# Tuning a minibinder against an M48 family metallopeptidase

The target is an M48 family metallopeptidase from a Bacillota bacterium.

Target sequence: MGKAEKAGKAANGRAGKTPKIPFGEYAVIRSRRRTLAICVRPDGRVEVRAPLRLSQREIGRFVAEKQRWIKDKQAQARQRAAQKAALLPAVGGTLPLEGREIPIAAGAAFGFDGERFLFPAEGWPAARPALLAFYRERAGRMVASRLETYARRLGITPASVRISPAVRRWGSCSGRGRLNFSWMLAAVGEAEADYVLVHELCHLREHNHSPAFWRLVEEVLPDYRERRARLRQAEQRLAVLVE

Starting binder, the first template: MAKKKRKKKQKAVKVEFETDDNGEPYLIISFYNDDITVTVEIPLEGLSDEELKEIIDSAKKQAEEDEEEEEEE

Modelled complex:
């Protein structure tokens, strides 16, 4: 278990030459490893993963040797962040809901009036928590209204069903039968959402993606391949909303 | 207009407030059906009181609609 450190911080006005990265400080994460590694995060922050016994001086020398590489990676990270920021939701754009693109209009606060999303003047940063809360509640209602029918058709009952803050997977099934679904289900149409529900329910009977698993999915949803393809398109559309 | 009305979609909704391991508050909405309960966890950070109220009101409206459908049977 590594511990992050700020290695570039000089103590008490020393006159000595401490290696520095021109555009900021780096954090040191120590763990049981044999090599140094430099990671440039999407926000441009630099982390150095180091062995427990390696001195700060040796780490600083390694970082100094790699300064050009670090600068190049930081510039790439900034460019990607700027491109992503330009694609963020804004008034005049749209957001997906139930498989349809819903226009975004200006309002006093975040809201949804049945036809349009309303964004406050502060824009996406202020709207994001409320939008995600809206999507989570809508996903919960959709799953609650649709899951039990499929569970009965398959003759199975999950141990629990959750909509959690997880944003990287449409759904999951634990070994103990706990189903977890993503807020992203609120953004897609019923056909794509049903595929996710059936997929996770089928894992209660077939743990692996074996031919038996896919036969079970196909018995319930003969067109699952088309639904899966549309779901993959939705992942691309939703990527900007996922950090 | 084709209207798909489902019997007994949801029977009840429960709303609770909890604190995670880091001390951060979150909302829990539980949608109850006969055999399956769906639990929704919503972080409260960044939500206004009005936004929170709208979410709770929306969830509770669904429960009222489900109760009306039960009386028709």
């Amino acid at each position: 278990m590594g511990k992050a450190e700020k290695a570039g911080k000089a103590a008490n006005g020393r006159a000595g030459k401490t290696p520095k990265i021109p555009f900021g400080e780096y954090a040191v994460i120590r763990s049981r490893r044999r090599t140094l590694a430099i990671c440039v995060r999407p926000d441009g922050r630099v982390e150095v993963r180091a062995p427990l016994r390696l001195s700060q001086r040796e780490i600083g020398r390694f970082v100094a040797e790699k300064q050009r590489w670090i600068k190049d990676k930081q510039a790439q990270a900034r460019q990607r962040a700027a491109q992503k920021a330009a694609l963020l939701p804004a008034v005049g754009g749209t957001l997906p809901l139930e498989g349809r693109e819903i226009p975004i209009a200006a309002g006093a606060a975040f809201g949804f009036d049945g036809e349009r999303f309303l964004f406050p003047a502060e824009g996406w940063p202020a709207a994001r928590p409320a939008l995600l809360a809206f999507y989570r509640e809508r996903a919960g209602r959709m799953v609650a209204s649709r899951l039990e029918t499929y569970a009965r058709r398959l003759g199975i009952t999950p141990a629990s069903v959750r909509i959690s803050p997880a944003v990287r997977r449409w759904g999951s099934c634990s070994g103990r039968g706990r189903l977890n679904f993503s807020w992203m289900l609120a953004a897609v149409g019923e056909a794509e959402a049903d595929y996710v529900l059936v997929h996770e329910l089928c894992h209660l009977r077939e743990h692996n993606h074996s031919p038996a698993f896919w036969r079970l999915v196909e018995e319930v949803l003969p067109d699952y391949r088309e639904r899966r393809a549309r779901l993959r398109q939705a992942e691309q559309r939703l990527a900007v909303l996922v950090e | 207009m084709a209207k798909k009305k489902r019997k007994k979609k949801q029977k009840a909704v429960k709303v609770e407030f909890e604190t995670d391991d880091n001390g951060e508050p979150y909302l829990i909405i539980s949608f109850y059906n006969d055999d399956i309960t769906v639990t929704v966890e919503i972080p409260l950070e960044g939500l206004s009181d009005e936004e929170l109220k709208e979410i709770i009101d929306s969830a509770k409206k669904q429960a009222e609609e489900d109760e009306e459908e039960e009386e028709e049977e």

Every structure here is computed, and each change in binding reflects how a prediction rates that variant's interface, with nothing measured.

## Trial 1

What happens with leucine in place of Phe31 and methionine in place of Ile55? On the binder's second strand, Phe31 rests against target Gly140, Arg141 and Ala144, while its helical Ile55 touches target Ala133 and Glu137.

Result: The pair is predicted to be very harmful, and no reliable binding pose emerges. Both swaps stay hydrophobic, so shape may matter against this target helix, though neither can be blamed individually.

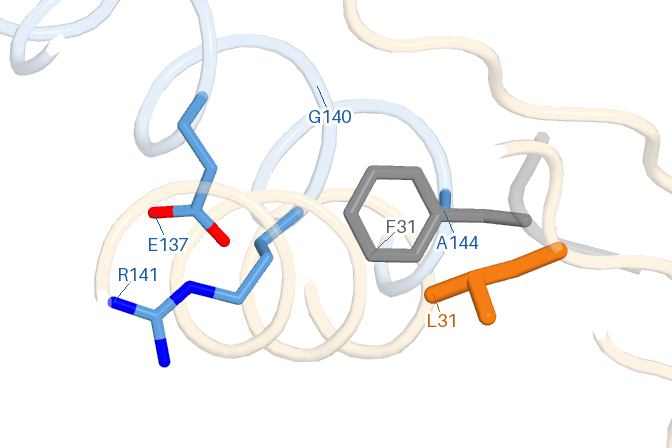
Leucine in place of Phe31, overlaid on the template's pose, with the old side chain gray, the new one orange and target Glu137, Gly140, Arg141 and Ala144 blue. The close-ups each come from a single predicted structure, whose polar contacts are dashed; the text counts only contacts that most of the models share.

## Trial 2

How does the binder fare with isoleucine in place of Glu41 and asparagine in place of Glu51? Glu41, on its third strand, forms a salt bridge with target Arg162. Glu51, in its helix, leans on target Ala130.

Result: Together the swaps are predicted to be strongly deleterious, leaving the complex uncertain. Isoleucine cannot form a salt bridge, which is a plausible cause, but this trial cannot separate the two changes.

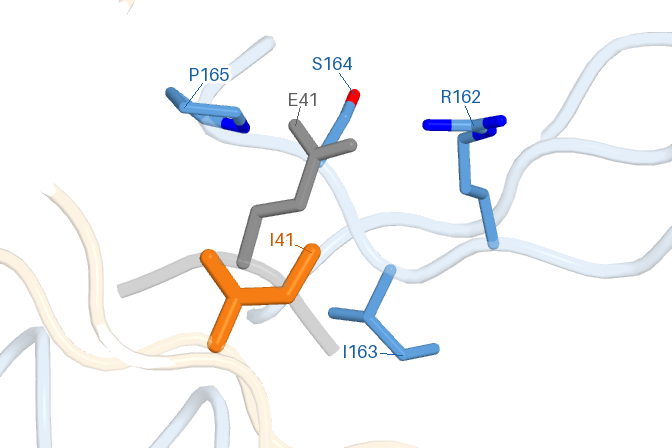
Isoleucine in place of Glu41, overlaid on the template's pose near target Arg162, Ile163, Ser164 and Pro165.

## Trial 3

What does isoleucine in place of Val38 do? This third-strand binder residue sits among target Gly140, Val143, Ala144, Val161 and Ile163, where a helix meets a strand.

Result: The swap is predicted to be neutral, so the template stays. Ile38 keeps Val143, Ala144 and Val161 but loses Gly140 and Ile163, while binder Pro43 picks up target Pro165. The hydrophobic site seems to accept an extra carbon without rewarding it.

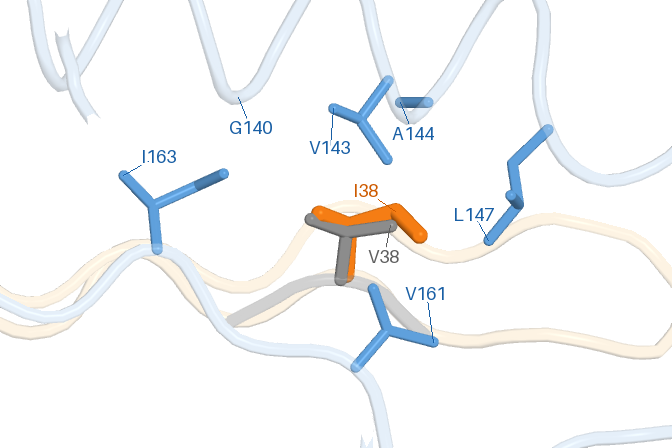
Isoleucine in place of Val38, with target Gly140, Val143, Ala144, Leu147, Val161 and Ile163.

## Trial 4

What follows from arginine in place of Ala59, a residue of the binder's helix that lies against target Glu137?

Result: This is predicted to be highly harmful, with no dependable pose. Arginine might seem a natural partner for glutamate, but a spot where alanine already reaches the target may have no room for so long a side chain.

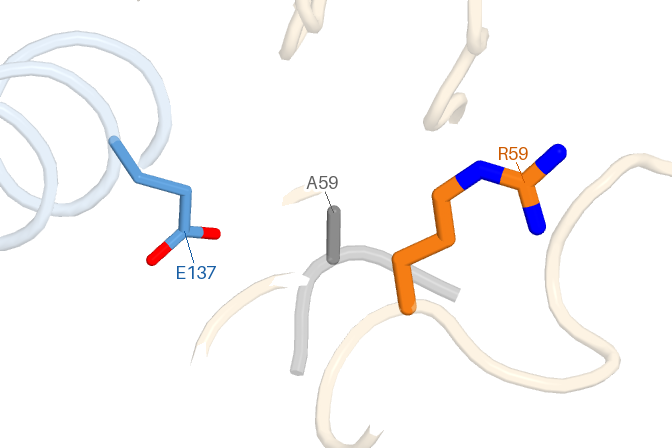
Arginine in place of Ala59, overlaid on the template's pose beside target Glu137.

## Trial 5

What about histidine in place of Phe31 together with valine in place of Pro43? The binder's Phe31 covers target Gly140, Arg141 and Ala144, and Pro43, on its third strand, touches target Arg136.

Result: The combination is predicted to be severely deleterious, and the binder finds no convincing position. Histidine brings polarity to a largely nonpolar contact, and valine lacks proline's backbone constraint. Either could be responsible.

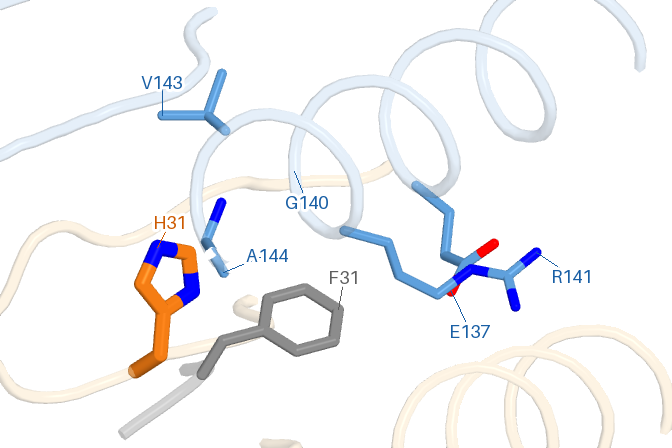
Histidine in place of Phe31, overlaid on the template's pose near target Gly140, Arg141 and Ala144.

## Trial 6

What is the effect of tryptophan in place of Lys9 and glutamine in place of Val40? Lys9, in a binder loop, has no lasting contact with the target. Val40, on the third strand, nestles against target Arg136 and Ile163.

Result: These swaps are predicted to be very harmful, and the pose becomes unreliable. A polar amide in valine's hydrophobic seat is the likelier culprit, although the tryptophan is not tested separately.

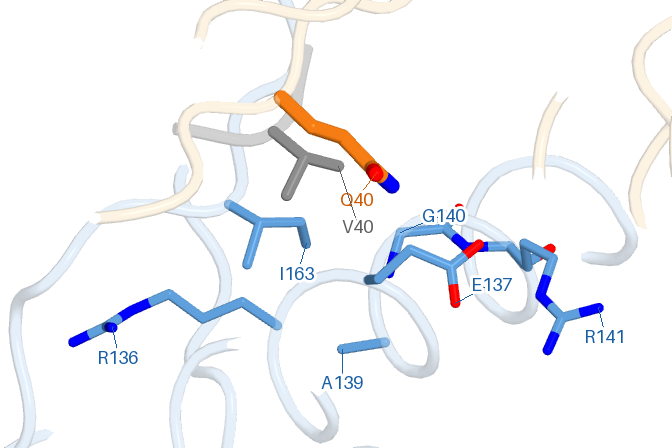
Glutamine in place of Val40, overlaid on the template's pose near target Arg136, Gly140 and Ile163.

## Trial 7

How does arginine in place of Ile55 play out? From the binder's helix, the isoleucine presses on target Ala133 and Glu137.

Result: Arginine is predicted to be strongly deleterious, yielding no trustworthy complex. Despite the nearby acid, this position probably depends on compact hydrophobic packing, which would also fit the outcome with methionine in trial 1.

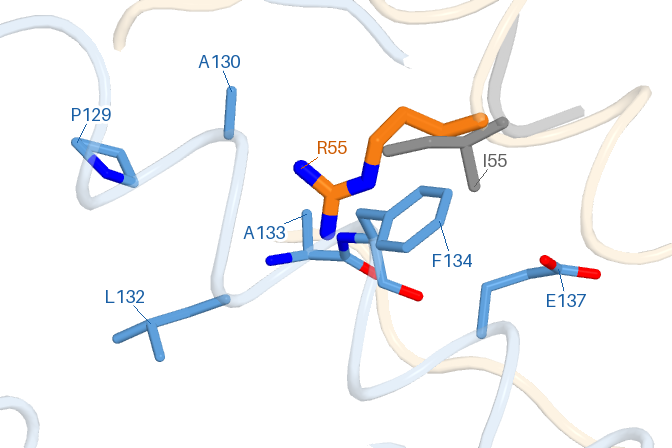
Arginine in place of Ile55, overlaid on the template's pose near target Ala133, Phe134 and Glu137.

## Trial 8

What comes of tryptophan in place of Val40 and tyrosine in place of Glu41? Of these binder strand neighbors, the valine contacts target Arg136 and Ile163, and the glutamate pairs with target Arg162.

Result: The double swap is predicted to be harmful, if less so than the earlier setbacks, and the pose is doubtful. Tryptophan may crowd the valine's site and tyrosine gives up the charge pair, but their shares are unknown.

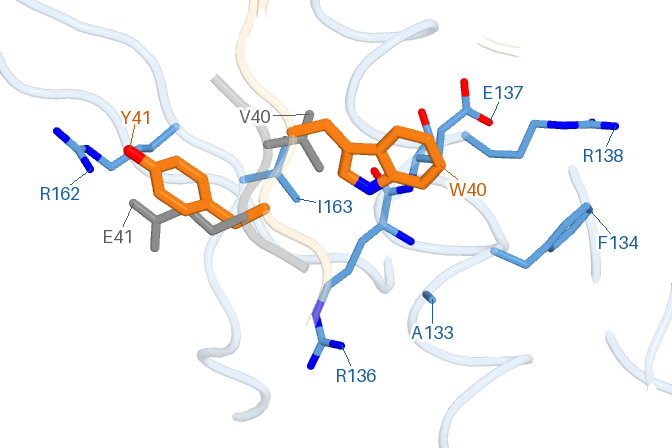
Tryptophan in place of Val40 and tyrosine in place of Glu41, overlaid on the template's pose near target Arg136, Glu137, Arg162 and Ile163.

## Trial 9

Where do asparagine in place of Pro43 and glycine in place of Ser58 lead? Binder Pro43 lies against target Arg136, while Ser58, in the binder's helix, hydrogen-bonds to target Arg141.

Result: This variant's swaps are predicted to be highly deleterious, with no settled pose. Glycine removes the hydroxyl and tends to loosen helices, and asparagine sacrifices the proline ring. Both may contribute.

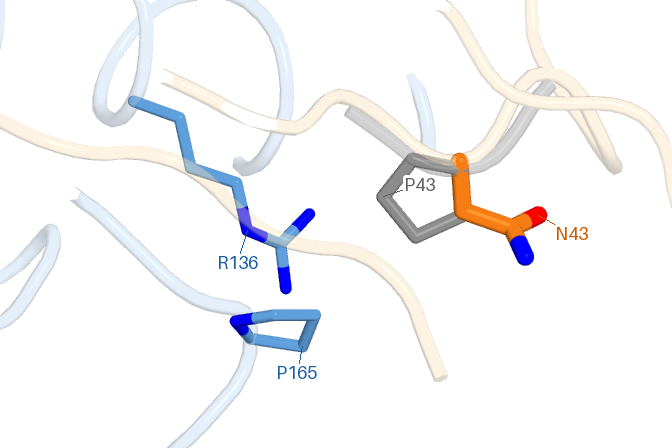
Asparagine in place of Pro43, overlaid on the template's pose near target Arg136 and Pro165.

## Trial 10

What does isoleucine in place of Glu41 do alone? The binder's glutamate is the salt-bridge partner of target Arg162.

Result: Even alone, the swap is predicted to be very harmful and gives no credible pose, which is enough to account for trial 2. Isoleucine suits strands well, so the lost charge pair is the likely reason, consistent with the tyrosine variant in trial 8.

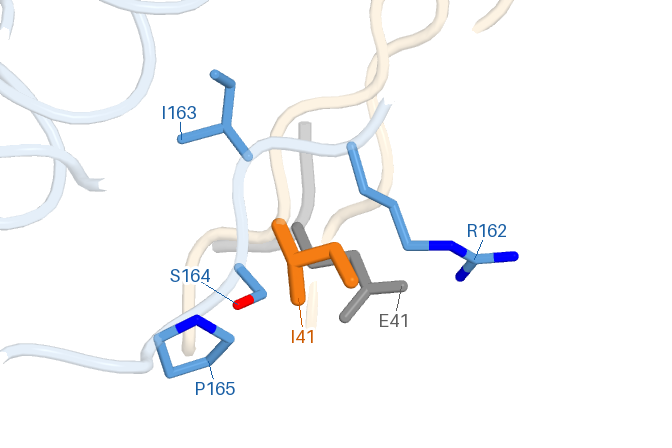
Isoleucine in place of Glu41, overlaid on the template's pose beside target Arg162, Ile163, Ser164 and Pro165.

## Trial 11

How does the interface respond to alanine in place of Val38? The binder's valine occupies the space bordered by target Gly140, Val143, Ala144, Val161 and Ile163.

Result: The swap is predicted to be severely deleterious, and the binder's placement becomes uncertain. Since isoleucine is tolerated here, alanine is probably too small to fill the hydrophobic site.

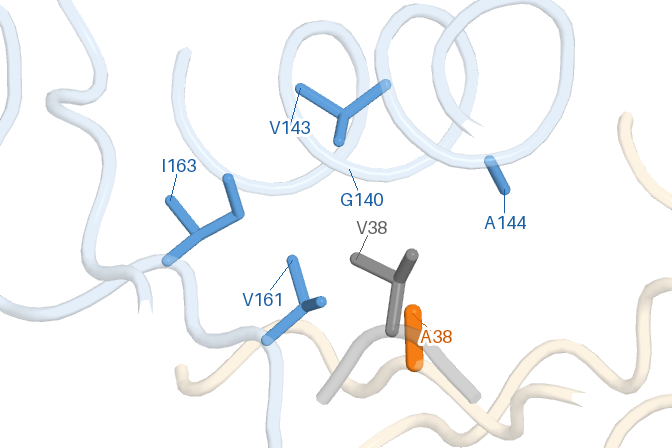
Alanine in place of Val38, overlaid on the template's pose among target Gly140, Val143, Ala144, Val161 and Ile163.

## Trial 12

What happens with phenylalanine in place of Pro43, the binder strand residue that touches target Arg136?

Result: Phenylalanine is predicted to be harmful, plainly though not drastically, and no firm pose appears. An aromatic ring can stack on arginine, but the variants with valine, asparagine and phenylalanine here all lose ground, suggesting that proline's compact, rigid shape matters.

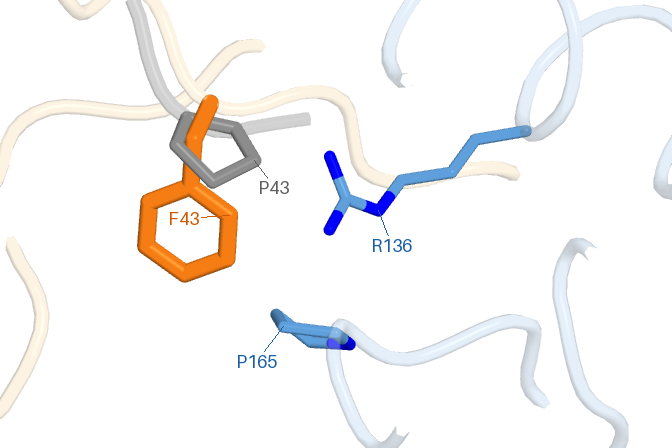
Phenylalanine in place of Pro43, overlaid on the template's pose near target Arg136 and Pro165.

## Trial 13

What about threonine in place of Ile36 and phenylalanine in place of Leu47? Both sit in binder loops, Ile36 against target Leu147, Glu148 and Pro158, and Leu47 against target Pro129, Ala130 and Ala133.

Result: Jointly they are predicted to be strongly deleterious, without a dependable pose. Threonine shrinks one hydrophobic contact and makes it polar, while phenylalanine may overfill the other. The trial does not show which matters more.

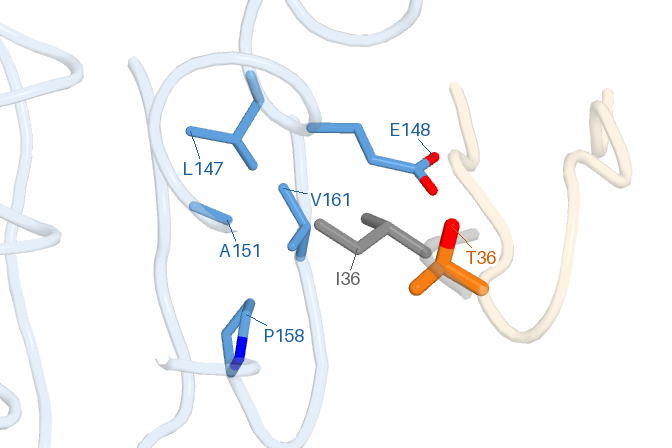
Threonine in place of Ile36, overlaid on the template's pose near target Leu147, Glu148 and Pro158.

## Trial 14

What follows from asparagine in place of Asp35? This binder loop residue makes a backbone hydrogen bond to target Glu148, and its own negative charge lies close to that glutamate.

Result: The swap is predicted to be highly beneficial, and the variant becomes the template. Asn35 keeps the backbone bond and gains a further hydrogen bond to Glu148. The improvement probably comes from turning a repelling acid into a hydrogen-bond donor of nearly the same shape.

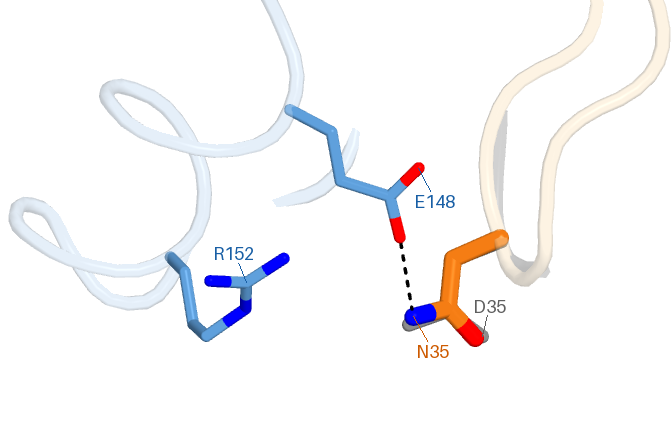
Asparagine in place of Asp35, with target Glu148 and Arg152.

## Trial 15

How does the binder fare with tyrosine in place of Thr39 and asparagine in place of Glu51? The backbone of its third-strand Thr39 hydrogen-bonds to those of target Val161 and Ile163, and its helical Glu51 touches target Ala130.

Result: The pair is predicted to be helpful, and both swaps join Asn35 in the template. Tyr39 preserves the strand pairing and now lies against target Arg162, while Asn51 still touches Ala130. Elsewhere, binder Ala59 gains a backbone hydrogen bond to target Glu137, and binder Val38 loses target Gly140. An aromatic ring against arginine could explain the gain, but neither swap is isolated.

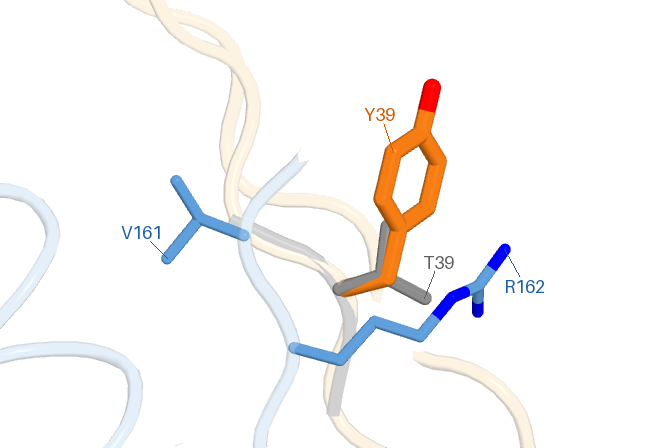
Tyrosine in place of Thr39, with target Val161 and Arg162.

## Trial 16

What does tyrosine in place of Glu45 do? This binder loop residue only grazes target Pro129.

Result: The change is predicted to be harmless but no improvement, so the template stands. Tyr45 also just brushes Pro129, though binder Glu41 gains a contact with target Ser164. Position 45 seems too peripheral for the ring to matter.

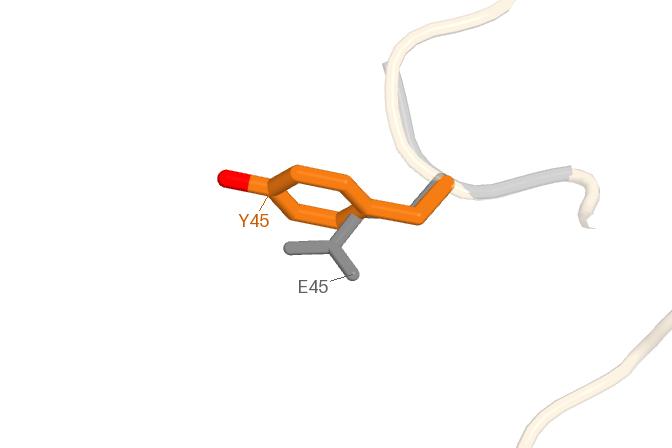
Tyrosine in place of Glu45, with no target residue near enough to be drawn.

## Trial 17

What is the effect of tyrosine in place of Asp34? In the template, this binder loop aspartate sits near the like charge of target Glu148. In the starting design it also forms a salt bridge with target Arg152.

Result: Tyrosine is predicted to be very harmful, leaving no reliable pose. The template's contacts do not explain this, since removing the repulsion might be expected to help. The loop may need a small side chain here to hold its shape.

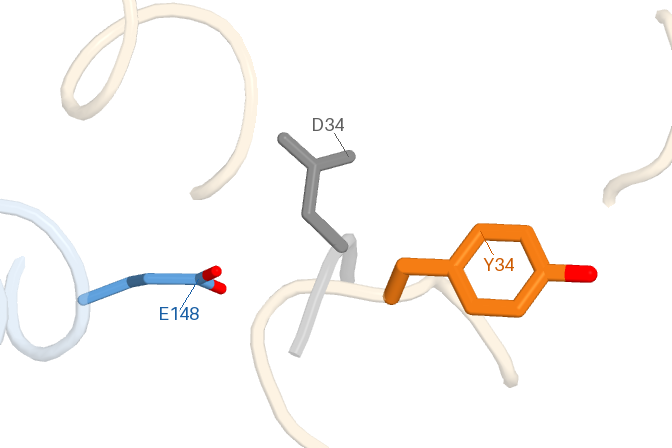
Tyrosine in place of Asp34, overlaid on the template's pose near target Glu148.

## Trial 18

What comes of methionine in place of Phe31, the binder strand residue lying over target Gly140, Arg141 and Ala144?

Result: Methionine is predicted to be neutral and is not carried forward. Met31 keeps those contacts and reaches target Glu137. Meanwhile binder Glu41 gains target Pro165, and binder Ala59 loses its backbone bond to Glu137. A ring seems dispensable in this template, perhaps because methionine covers the same surface. The earlier leucine and histidine variants each carried another swap, so they are not direct comparisons.

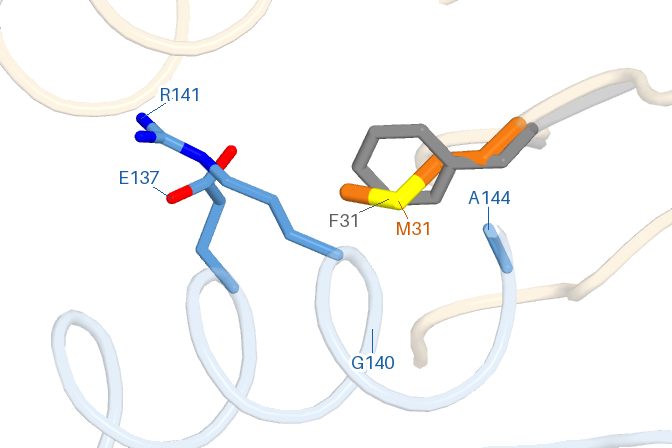
Methionine in place of Phe31, with target Glu137, Gly140, Arg141 and Ala144.

## What the predictions favor

The best design is the template from trial 15, carrying Asn35, Tyr39 and Asn51. It is predicted to bind far better than the starting design, with a confidently modelled interface.

Final sequence: MAKKKRKKKQKAVKVEFETDDNGEPYLIISFYNDNITVYVEIPLEGLSDENLKEIIDSAKKQAEEDEEEEEEE

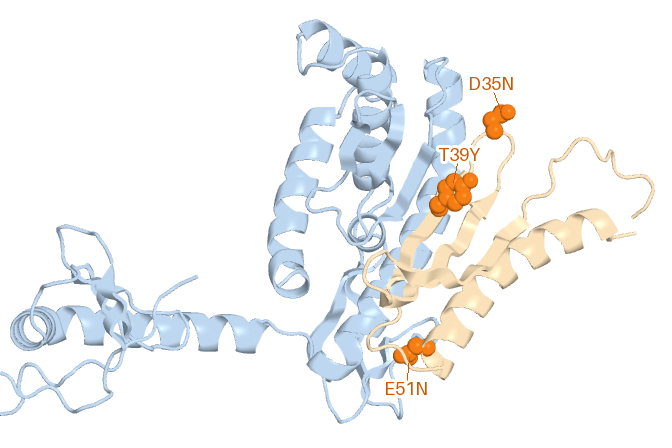
The final complex, with the target pale blue, the binder pale orange and the side chains that differ from the start as orange spheres.

The predictions favor a binder strand that pairs with the backbone of target Val161 and Ile163 and presents well-fitted hydrophobic side chains. Binder position 38 takes valine or isoleucine, and position 31 phenylalanine or methionine. Ile55, Ala59 and Pro43 are best kept. So are Ile36, Val40, Leu47 and the hydrogen-bonding Ser58, although these are only tested in paired swaps.

Among the polar contacts, target Arg162 favors glutamate at binder position 41, possibly aided by tyrosine at 39. Target Glu148 favors a neutral hydrogen-bond donor, asparagine, at position 35.

The predictions argue against an acid at binder position 35, losing the salt bridge at 41, shrinking 38 to alanine, placing bulky rings at 34 or 43, and putting arginine at 55 or 59, however inviting target Glu137 looks.